Our target was an SCP2 domain-containing protein from Rubrobacter: MEYGSAREYFEKMREELDADQIRELKGTYGFDIRDAGKFIVRFNEDGTLEVFDGDAGVEPDCTLMAKEKDWLSIVSGKTKPMSAFMTNKLKVKGSLGKAMKLQKVLDGGSR

The starting antibody Fv had a heavy chain (HC) and a light chain (LC), each numbered sequentially: VH: QVQLVQSGAEVKKPGASVKVSCKASGYTFTIALIHWVRQAPGQGLEWMGYINPSVGLTKYNEKFKGKATMTSDTSASTAYMELSSLRSDDTAVYYCARTRARHLAFVYWGQGTTVTVSS VL: DIVMTQSPSTLSASVGDRVTITCKASQSIDDFLAWYQQKPGKAPKLLISDATTLESGVPSRFSGSGSGTEFTLTISSLQPDDFATYFCQQNDDIPFTFGQGTKLEIK

Computed backbone of the complex, before any changes:
């Protein structure tokens, strides 16, 4: 799936994930997308998620940071998340375990 | 197959430094972090940090900041860890280790390098 | 730092016994826990990743369970090759931390 902007991706994120994936991610994730904005996504135990525009006044468990172009390449599947991390196009602050879970979800759940 | 081969044992005096090498083979060196783990005699394991050999970025366990310096040479597919201002309590086996893709568990380990610091 | 507390520190057992080693994390680490086996003079060997996933080539008598803060490694029928030291390790957040180890000895 291709997106025209990072904001579009986060607005449609609920449609991209099923309830089991959301429960697996359980927690609060920050996304600092250069040239697009900051987003906070809360993944709930009940299989729902909430997207907040901006800082939202909470400290996320981990924060993923990327330029918008690189983020869109990752979520469209053109760039593997681990490759982006190793080339410093994707940066992670906080829980590496939660970031790894998100990576698996973004890469289609493959090992 | 992935292999990590470390340099040989070292005996040093207090105040000296030592540089341990970890040569990687069986994969493209820049696709994975190289972690360093120490084990003092009769003790458990301590994570020291990692280097991202693609860009040279390092993360250190705060306990080893100022003691350990991690570098890499991509043309030689080799990671290095230098220990400075050695003390007797730096005596340990030092391992390099690597995860599998998508997992943070250490699947691949070097054979270990024993560093002995004695006066 | 996330503290990993392993018990027992030493375990004496006989071939054929069922043994259980436990590991407790000072905060939730979800399933980001690994188990390693280490024999004298050798590097640790990964047995279990993600709390329950058996690594390729590891005998099926080894199993892992737990999530959150409490984890267990079980050997269903102890073999001579299994006498070693076992470590748990959390890999949720840096610094990664290990339990202090469990030495499994012949009775």
């Amino acid at each position: 799936m291709e997106y025209g902007s990072a904001r579009e991706y986060f607005e449609k994120m609920r449609e991209e994930l099923d309830a089991d994936q959301i429960r697996e991610l359980k927690g609060t994730y920050g996304f600092d997308i250069r040239d697009a904005g900051k987003f906070i996504v809360r993944f709930n135990e009940d299989g729902t998620l909430e997207v907040f525009d901006g800082d939202a006044g909470v400290e996320p468990d981990c924060t993923l940071m990327a330029k918008e172009k690189d983020w869109l390449s990752i979520v469209s599947g053109k760039t593997k998340p681990m490759s982006a991390f190793m080339t410093n196009k994707l940066k992670v602050k906080g829980s590496l375990g939660k970031a790894m879970k998100l990576q698996k979800v973004l890469d289609g759940g493959s090992r | 197959q992935v292999q990590l081969v470390q340099s040989g044992a070292e005996v040093k005096k207090p105040g000296a430094s030592v540089k341990v090498s970890c040569k990687a083979s069986g994969y493209t060196f820049t696709i994975a972090l190289i972690h360093w783990v120490r084990q003092a005699p009769g003790q458990g394991l301590e994570w020291m940090g990692y280097i991202n050999p693609s860009v040279g970025l390092t993360k250190y366990n705060e306990k080893f900041k100022g003691k350990a310096t991690m570098t890499s040479d991509t043309s030689a597919s080799t990671a290095y860890m230098e220990l400075s201002s050695l003390r007797s309590d730096d005596t340990a086996v030092y391992y390099c280790a690597r995860t599998r893709a998508r997992h943070l568990a250490f699947v691949y380990w070097g054979q270990g390098t024993t560093v002995t610091v004695s006066s | 730092d996330i503290v990993m507390t392993q018990s027992p520190s030493t375990l004496s057992a006989s071939v054929g016994d069922r043994v259980t080693i436990t590991c407790k994390a000072s905060q939730s680490i979800d399933d980001f826990l690994a188990w390693y086996q280490q024999k004298p003079g050798k590097a640790p060997k990964l047995l279990i990743s993600d709390a329950t996933t058996l690594e390729s080539g590891v005998p099926s008598r080894f199993s892992g369970s737990g999530s959150g803060t409490e984890f267990t490694l079980t050997i269903s029928s102890l073999q001579p090759d299994d006498f070693a030291t076992y470590f748990c390790q959390q890999n949720d957040d840096i610094p990664f931390t290990f339990g202090q180890g469990t030495k499994l000895e012949i009775k």

All structures and effects described here were predicted by computation, not measured.

We began with LC I94L, which left the predicted stability of the complex about unchanged. The isoleucine, in CDR-L3, only grazed target L96, whereas leucine packed against it. That closer hydrophobic contact brought no clear benefit, so the starting design remained the current lead.

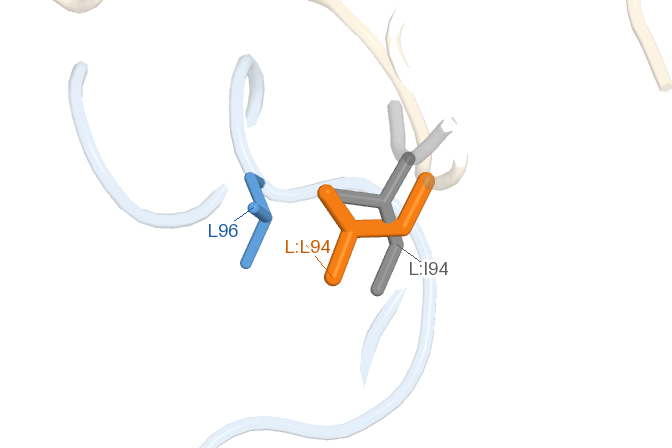
LC I94L beside target L96, with the old side chain in gray, the new one in orange and the target in blue. Here and below, any dashes link polar atoms that lie close in one sampled model; the discussion ignores those that don't recur across predictions.

In the variant LC D92E, predicted binding was preserved. This CDR-L3 aspartate hydrogen-bonded to target S95, and its backbone bonded to the backbones of target L96 and G97. Glutamate, one carbon longer, kept those bonds, although HC R102 stopped packing against target D107. The current lead stayed as it was.

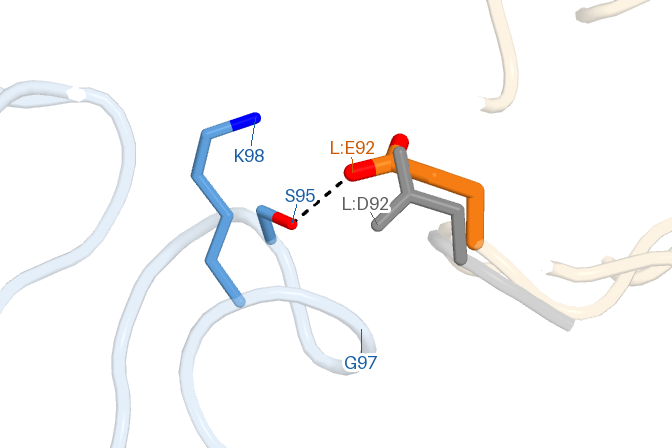
LC D92E with target S95, G97 and K98.

HC R102Q gave a better predicted binder. In CDR-H3, arginine had lain against target K104, D107 and S110, with a salt bridge to D107 and a hydrogen bond to S110. Glutamine instead rested on target Q103 and K104 and made a backbone hydrogen bond to K104. The salt bridge from LC D30 to target K101 also disappeared. Why would a design gain while losing salt bridges? Possibly it helped to remove a positive charge beside a target lysine. This variant became the current lead.

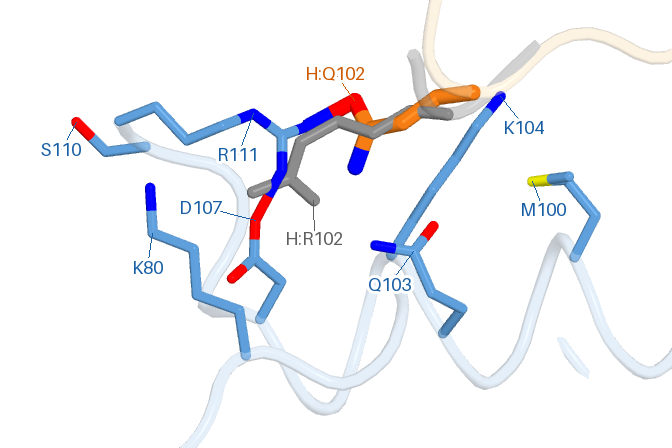
HC R102Q among target Q103, K104, D107 and S110.

LC D31Q with LC F32N was likely a setback. In CDR-L1, the aspartate had paired with target K101, while the phenylalanine covered target G97 and K101. Glutamine made no lasting contact, and asparagine only brushed G97. LC D30 regained its bridge to target K101, apparently without making up the difference. Either substitution could have been responsible, and neither was kept.

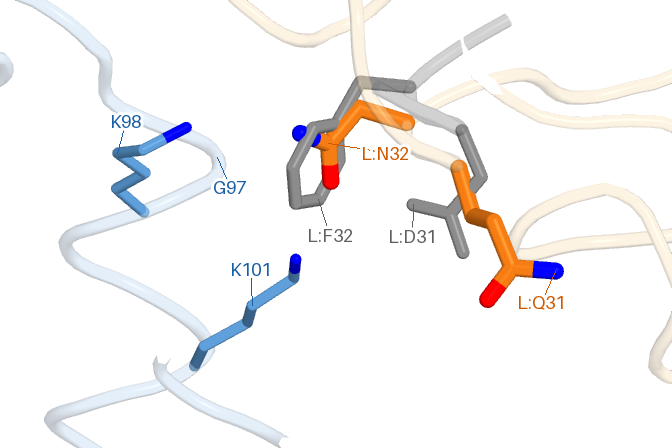
LC D31Q and LC F32N near target G97, K98 and K101.

Next came HC P53M with LC D92I, predicted to destabilize the complex severely. The CDR-H2 proline had lightly touched target M86, and the aspartate had hydrogen-bonded along target S95 to G97. The variant could not be placed reliably on the target, so its contacts were unknown. Losing the proline may have altered the loop, or losing the polar side chain may have loosened CDR-L3. The pair was dropped.

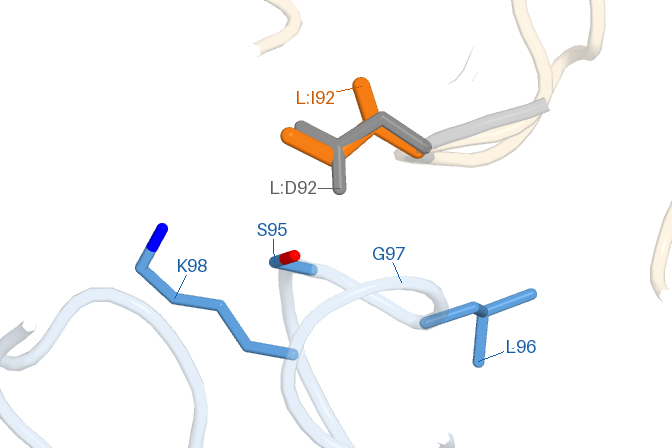
LC D92I, laid onto the earlier design's pose, with target S95, L96, G97 and K98.

With LC F32M and LC D93S, modelled binding was maintained. Methionine still packed against target G97 but lost the ring's contact with K101. In CDR-L3, aspartate had skimmed target G94 and S95, and serine skimmed only S95. An aromatic ring at LC position 32 thus seemed dispensable in this pairing, but the current lead did not change.

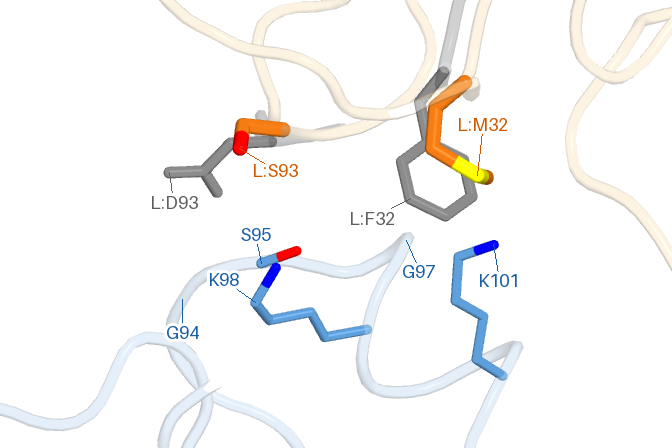
LC F32M and LC D93S with target G94, S95, G97 and K101.

HC Q102E together with LC D93E made a better binder in the prediction. HC E102 kept the backbone hydrogen bond to target K104 while giving up glutamine's packing, and LC E93 remained at the fringe of target G94 and S95. Those contacts did not explain the gain. A negative charge near target K104 may have helped, though neither substitution was tested alone. Both went into the current lead.

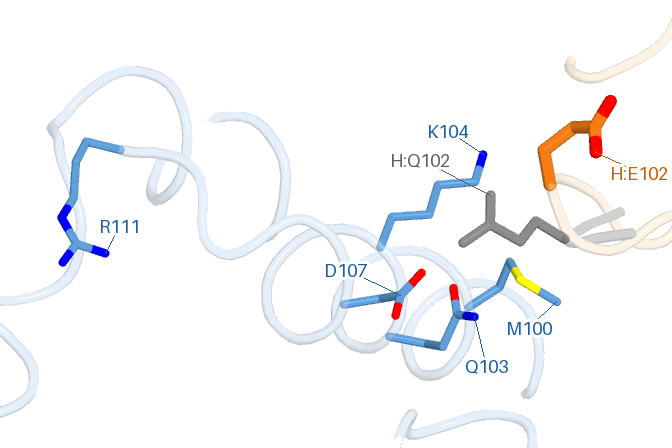
HC Q102E near target M100, Q103, K104 and D107.

HC A32Y with HC N52F was likely a major setback. The asparagine, in CDR-H2, had nestled against target M86 and hydrogen-bonded to its backbone. Phenylalanine could not supply that bond, and it lay against target M82, F85, M86 and L96 with the antibody in a different pose. In CDR-H1, tyrosine lost alanine's faint contact with target M86. Broader hydrophobic contact apparently did not compensate for the original fit, and the pair was discarded.

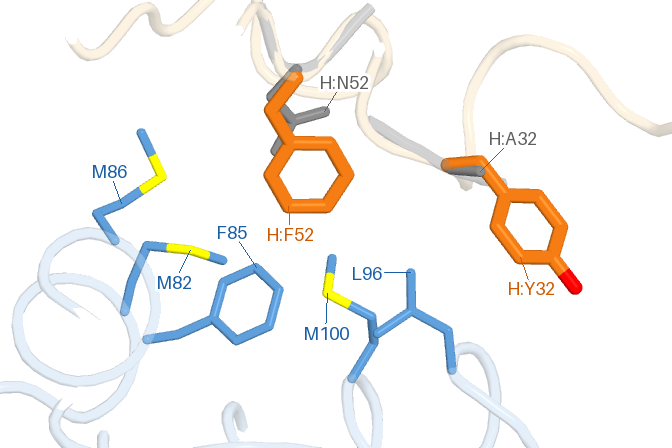
HC N52F and HC A32Y with target M82, F85, M86 and L96, the old binder laid onto the variant's pose.

HC I31T with LC I94L left the computed complex about as stable as before. Threonine in CDR-H1 only grazed target M86, as isoleucine had, suggesting a peripheral site that could accept a small polar group. The LC leucine again drew closer to target L96. Neither was carried forward.

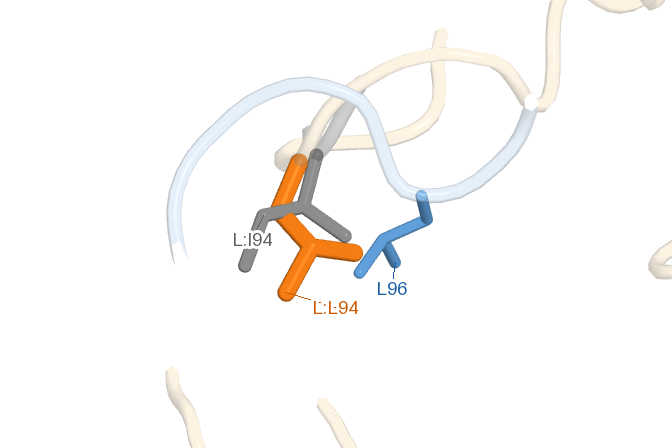
LC I94L next to target L96.

When LC I94L was made alone in the current lead, predicted binding was again preserved. Once more a glancing contact with target L96 became real packing, and once more the current lead stood. HC L104 and LC F96 already met that target leucine, so perhaps there was little left to gain.

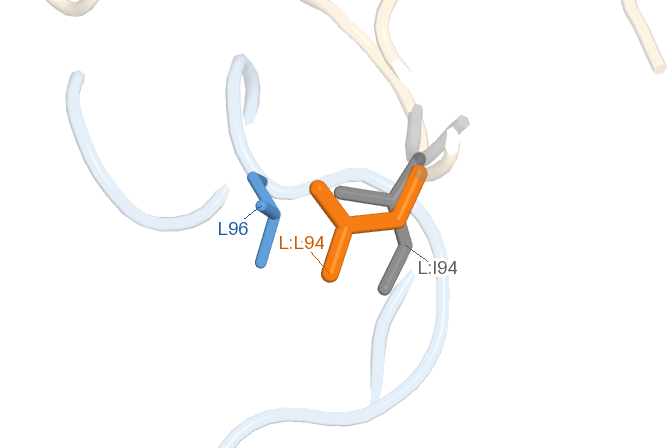
LC I94L and target L96.

HC N52V with HC V55L produced a far worse predicted binder and was set aside. Valine still touched target M86 but could not hydrogen-bond to its backbone. Further along CDR-H2, leucine kept the contacts with target T87 and N88. The missing bond was the obvious suspect, although the added bulk at HC position 55 could also have mattered.

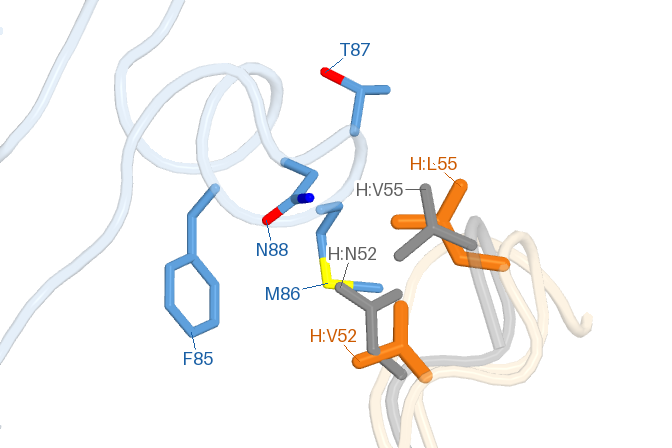
HC N52V and HC V55L with target F85, M86, T87 and N88.

HC V55W on its own was likely a large step backward. Valine had fitted against both target T87, in a helix, and N88, in the adjoining loop. Tryptophan held only N88. Since this substitution came alone, we could infer that a large ring suited this helix end poorly. The current lead kept its valine.

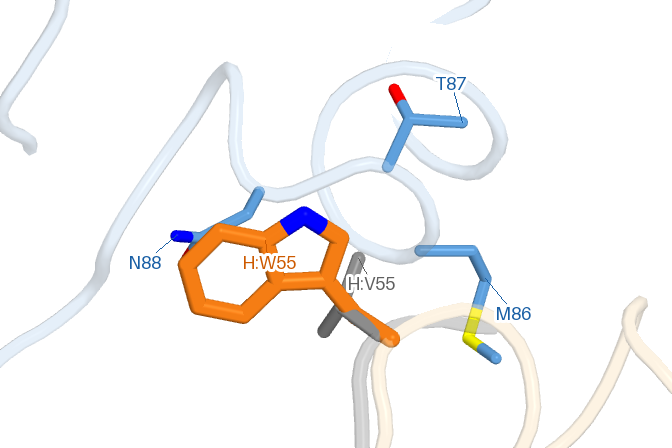
HC V55W beside target M86, T87 and N88.

HC N52L with HC V55M was predicted to destabilize the complex greatly. No dependable pose emerged, so the fate of the contacts with target M86, T87 and N88 was unclear. Leucine is close to asparagine in size but has no amide for hydrogen bonding, and methionine is longer than valine. Either difference might have hurt, and neither substitution was retained.

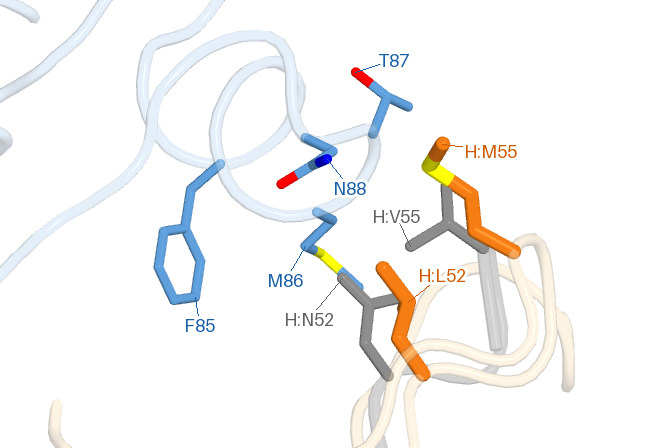
HC N52L and HC V55M with target F85, M86, T87 and N88.

In the variant carrying HC V107A and LC E93H, predicted binding was enhanced. Histidine packed against target S95, where glutamate had merely brushed G94 and S95, while neighboring LC D92 lost its backbone-to-backbone bond with target G97. Neither valine nor alanine at HC position 107, in CDR-H3, made lasting target contact. The histidine's packing was a plausible cause, but an indirect effect of the alanine could not be excluded. Both joined the current lead.

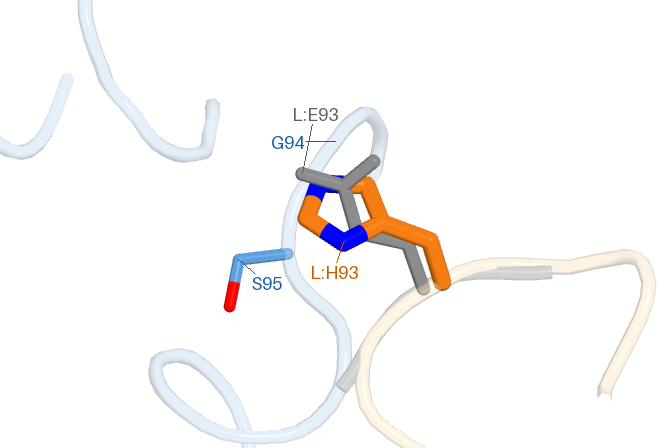
LC E93H beside target G94 and S95.

HC L57H brought no real change in expected binding. This CDR-H2 leucine had just reached target N88, and histidine had no persistent contact, while LC I94 settled against target L96. HC position 57 seemed to contribute little, and the substitution was not adopted.

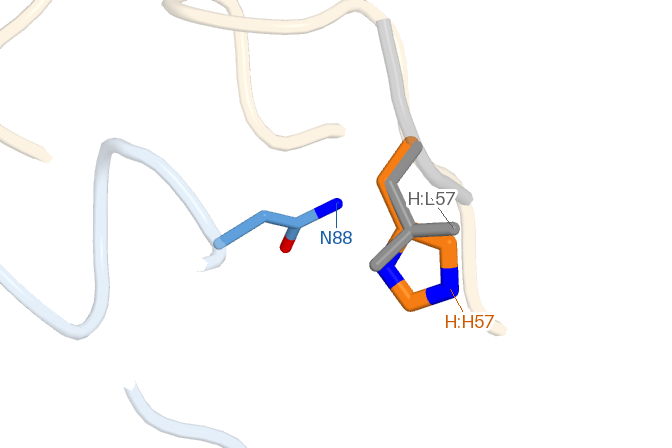
HC L57H near target N88.

HC I31D with HC L104R was likely a severe setback. The isoleucine had only skimmed target M86, but the CDR-H3 leucine had sat against target L96 and M100. The variant had no reliable pose. Placing a charged arginine on that hydrophobic patch seemed the likelier problem, though the aspartate could have contributed. The current lead was retained.

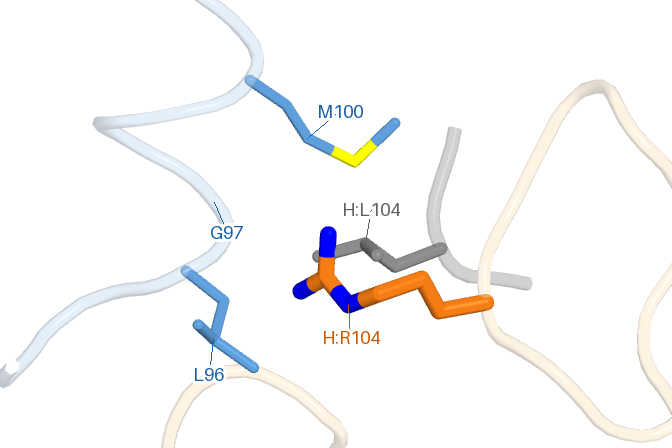
HC L104R with target L96, G97 and M100.

HC E102F left the modelled stability of the complex essentially unchanged. Phenylalanine kept the backbone hydrogen bond to target K104 and added packing against that lysine, while LC D92 gained packing against target S95. A negative charge was therefore apparently not required here, perhaps because packing could stand in for it. Glutamate stayed in the current lead.

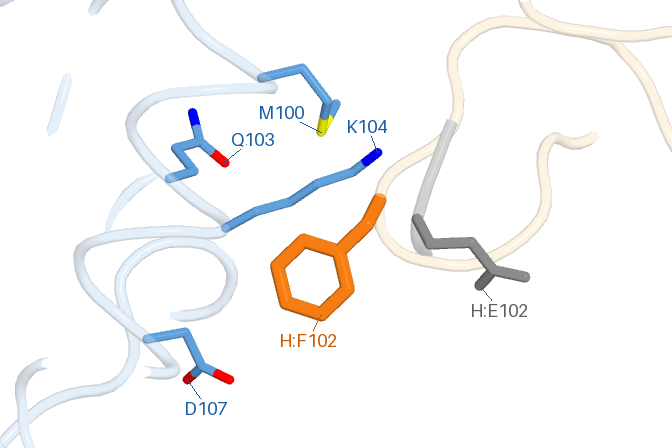
HC E102F among target M100, Q103, K104 and D107.

With LC F32Y and LC N91S, predicted binding was sharply diminished. Tyrosine kept the ring's packing and added hydrogen bonds to target K101 and the backbone of G97, and LC D92 gained packing against target S95. However, LC D31 lost its salt bridge to target K101. In CDR-L3, asparagine had grazed target L96 and G97, and serine grazed only L96. The hydroxyl may have competed for the lysine, or serine may have supported the loop less well. Neither was kept.

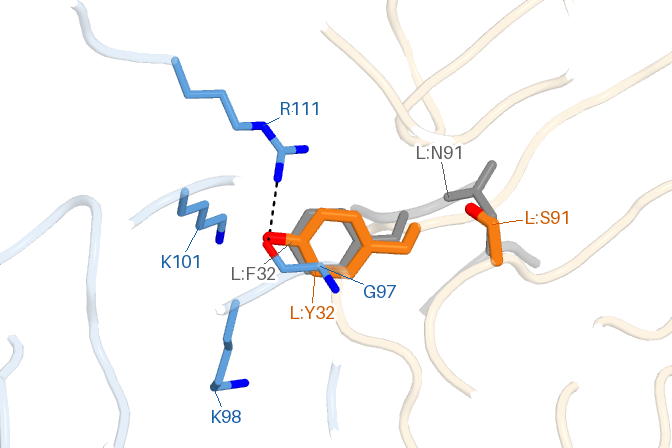
LC F32Y and LC N91S with target G97, K98 and K101.

The best design overall thus carried HC R102E, HC V107A and LC D93H, and it was predicted to bind far better than the start, with a confidently modelled interface: VH: QVQLVQSGAEVKKPGASVKVSCKASGYTFTIALIHWVRQAPGQGLEWMGYINPSVGLTKYNEKFKGKATMTSDTSASTAYMELSSLRSDDTAVYYCARTRAEHLAFAYWGQGTTVTVSS VL: DIVMTQSPSTLSASVGDRVTITCKASQSIDDFLAWYQQKPGKAPKLLISDATTLESGVPSRFSGSGSGTEFTLTISSLQPDDFATYFCQQNDHIPFTFGQGTKLEIK

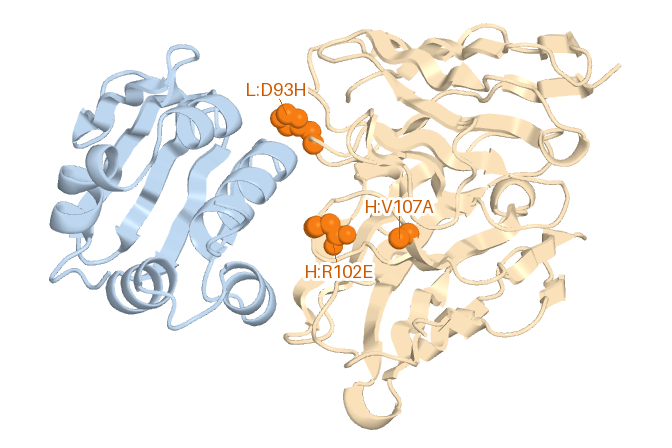
The whole final complex, with the target in pale blue, the binder in pale orange and side chains that differ from the start as orange spheres.

So what did this target want from a binder? Around target F85 to N88, the predictions favored HC L33 for packing, small polar side chains at HC N52 and S54 to bond with the backbone of target M86, and a compact valine at HC position 55. On the hydrophobic patch they favored nonpolar partners, with HC L104 against target L96 and M100, and LC F96 against target L96. The acidic LC D30 and D31 paired with target K98 and K101, respectively, while LC F32 covered target G97 and K101. Along target S95 to G97, the preferred arrangement was a hydrogen-bonding aspartate or glutamate at LC position 92, with histidine next door in the best design. At HC position 102, glutamine, glutamate and phenylalanine all allowed a backbone bond to target K104.

The predictions disfavored arginine at HC position 102 and tryptophan at HC position 55. They also went against variants that made HC N52 or LC D92 hydrophobic, put a charge at HC position 104, or broke the LC D31 salt bridge, although that evidence came from paired substitutions. Above all, they favored keeping these anchors intact, since extra contacts alone did not reliably improve a design.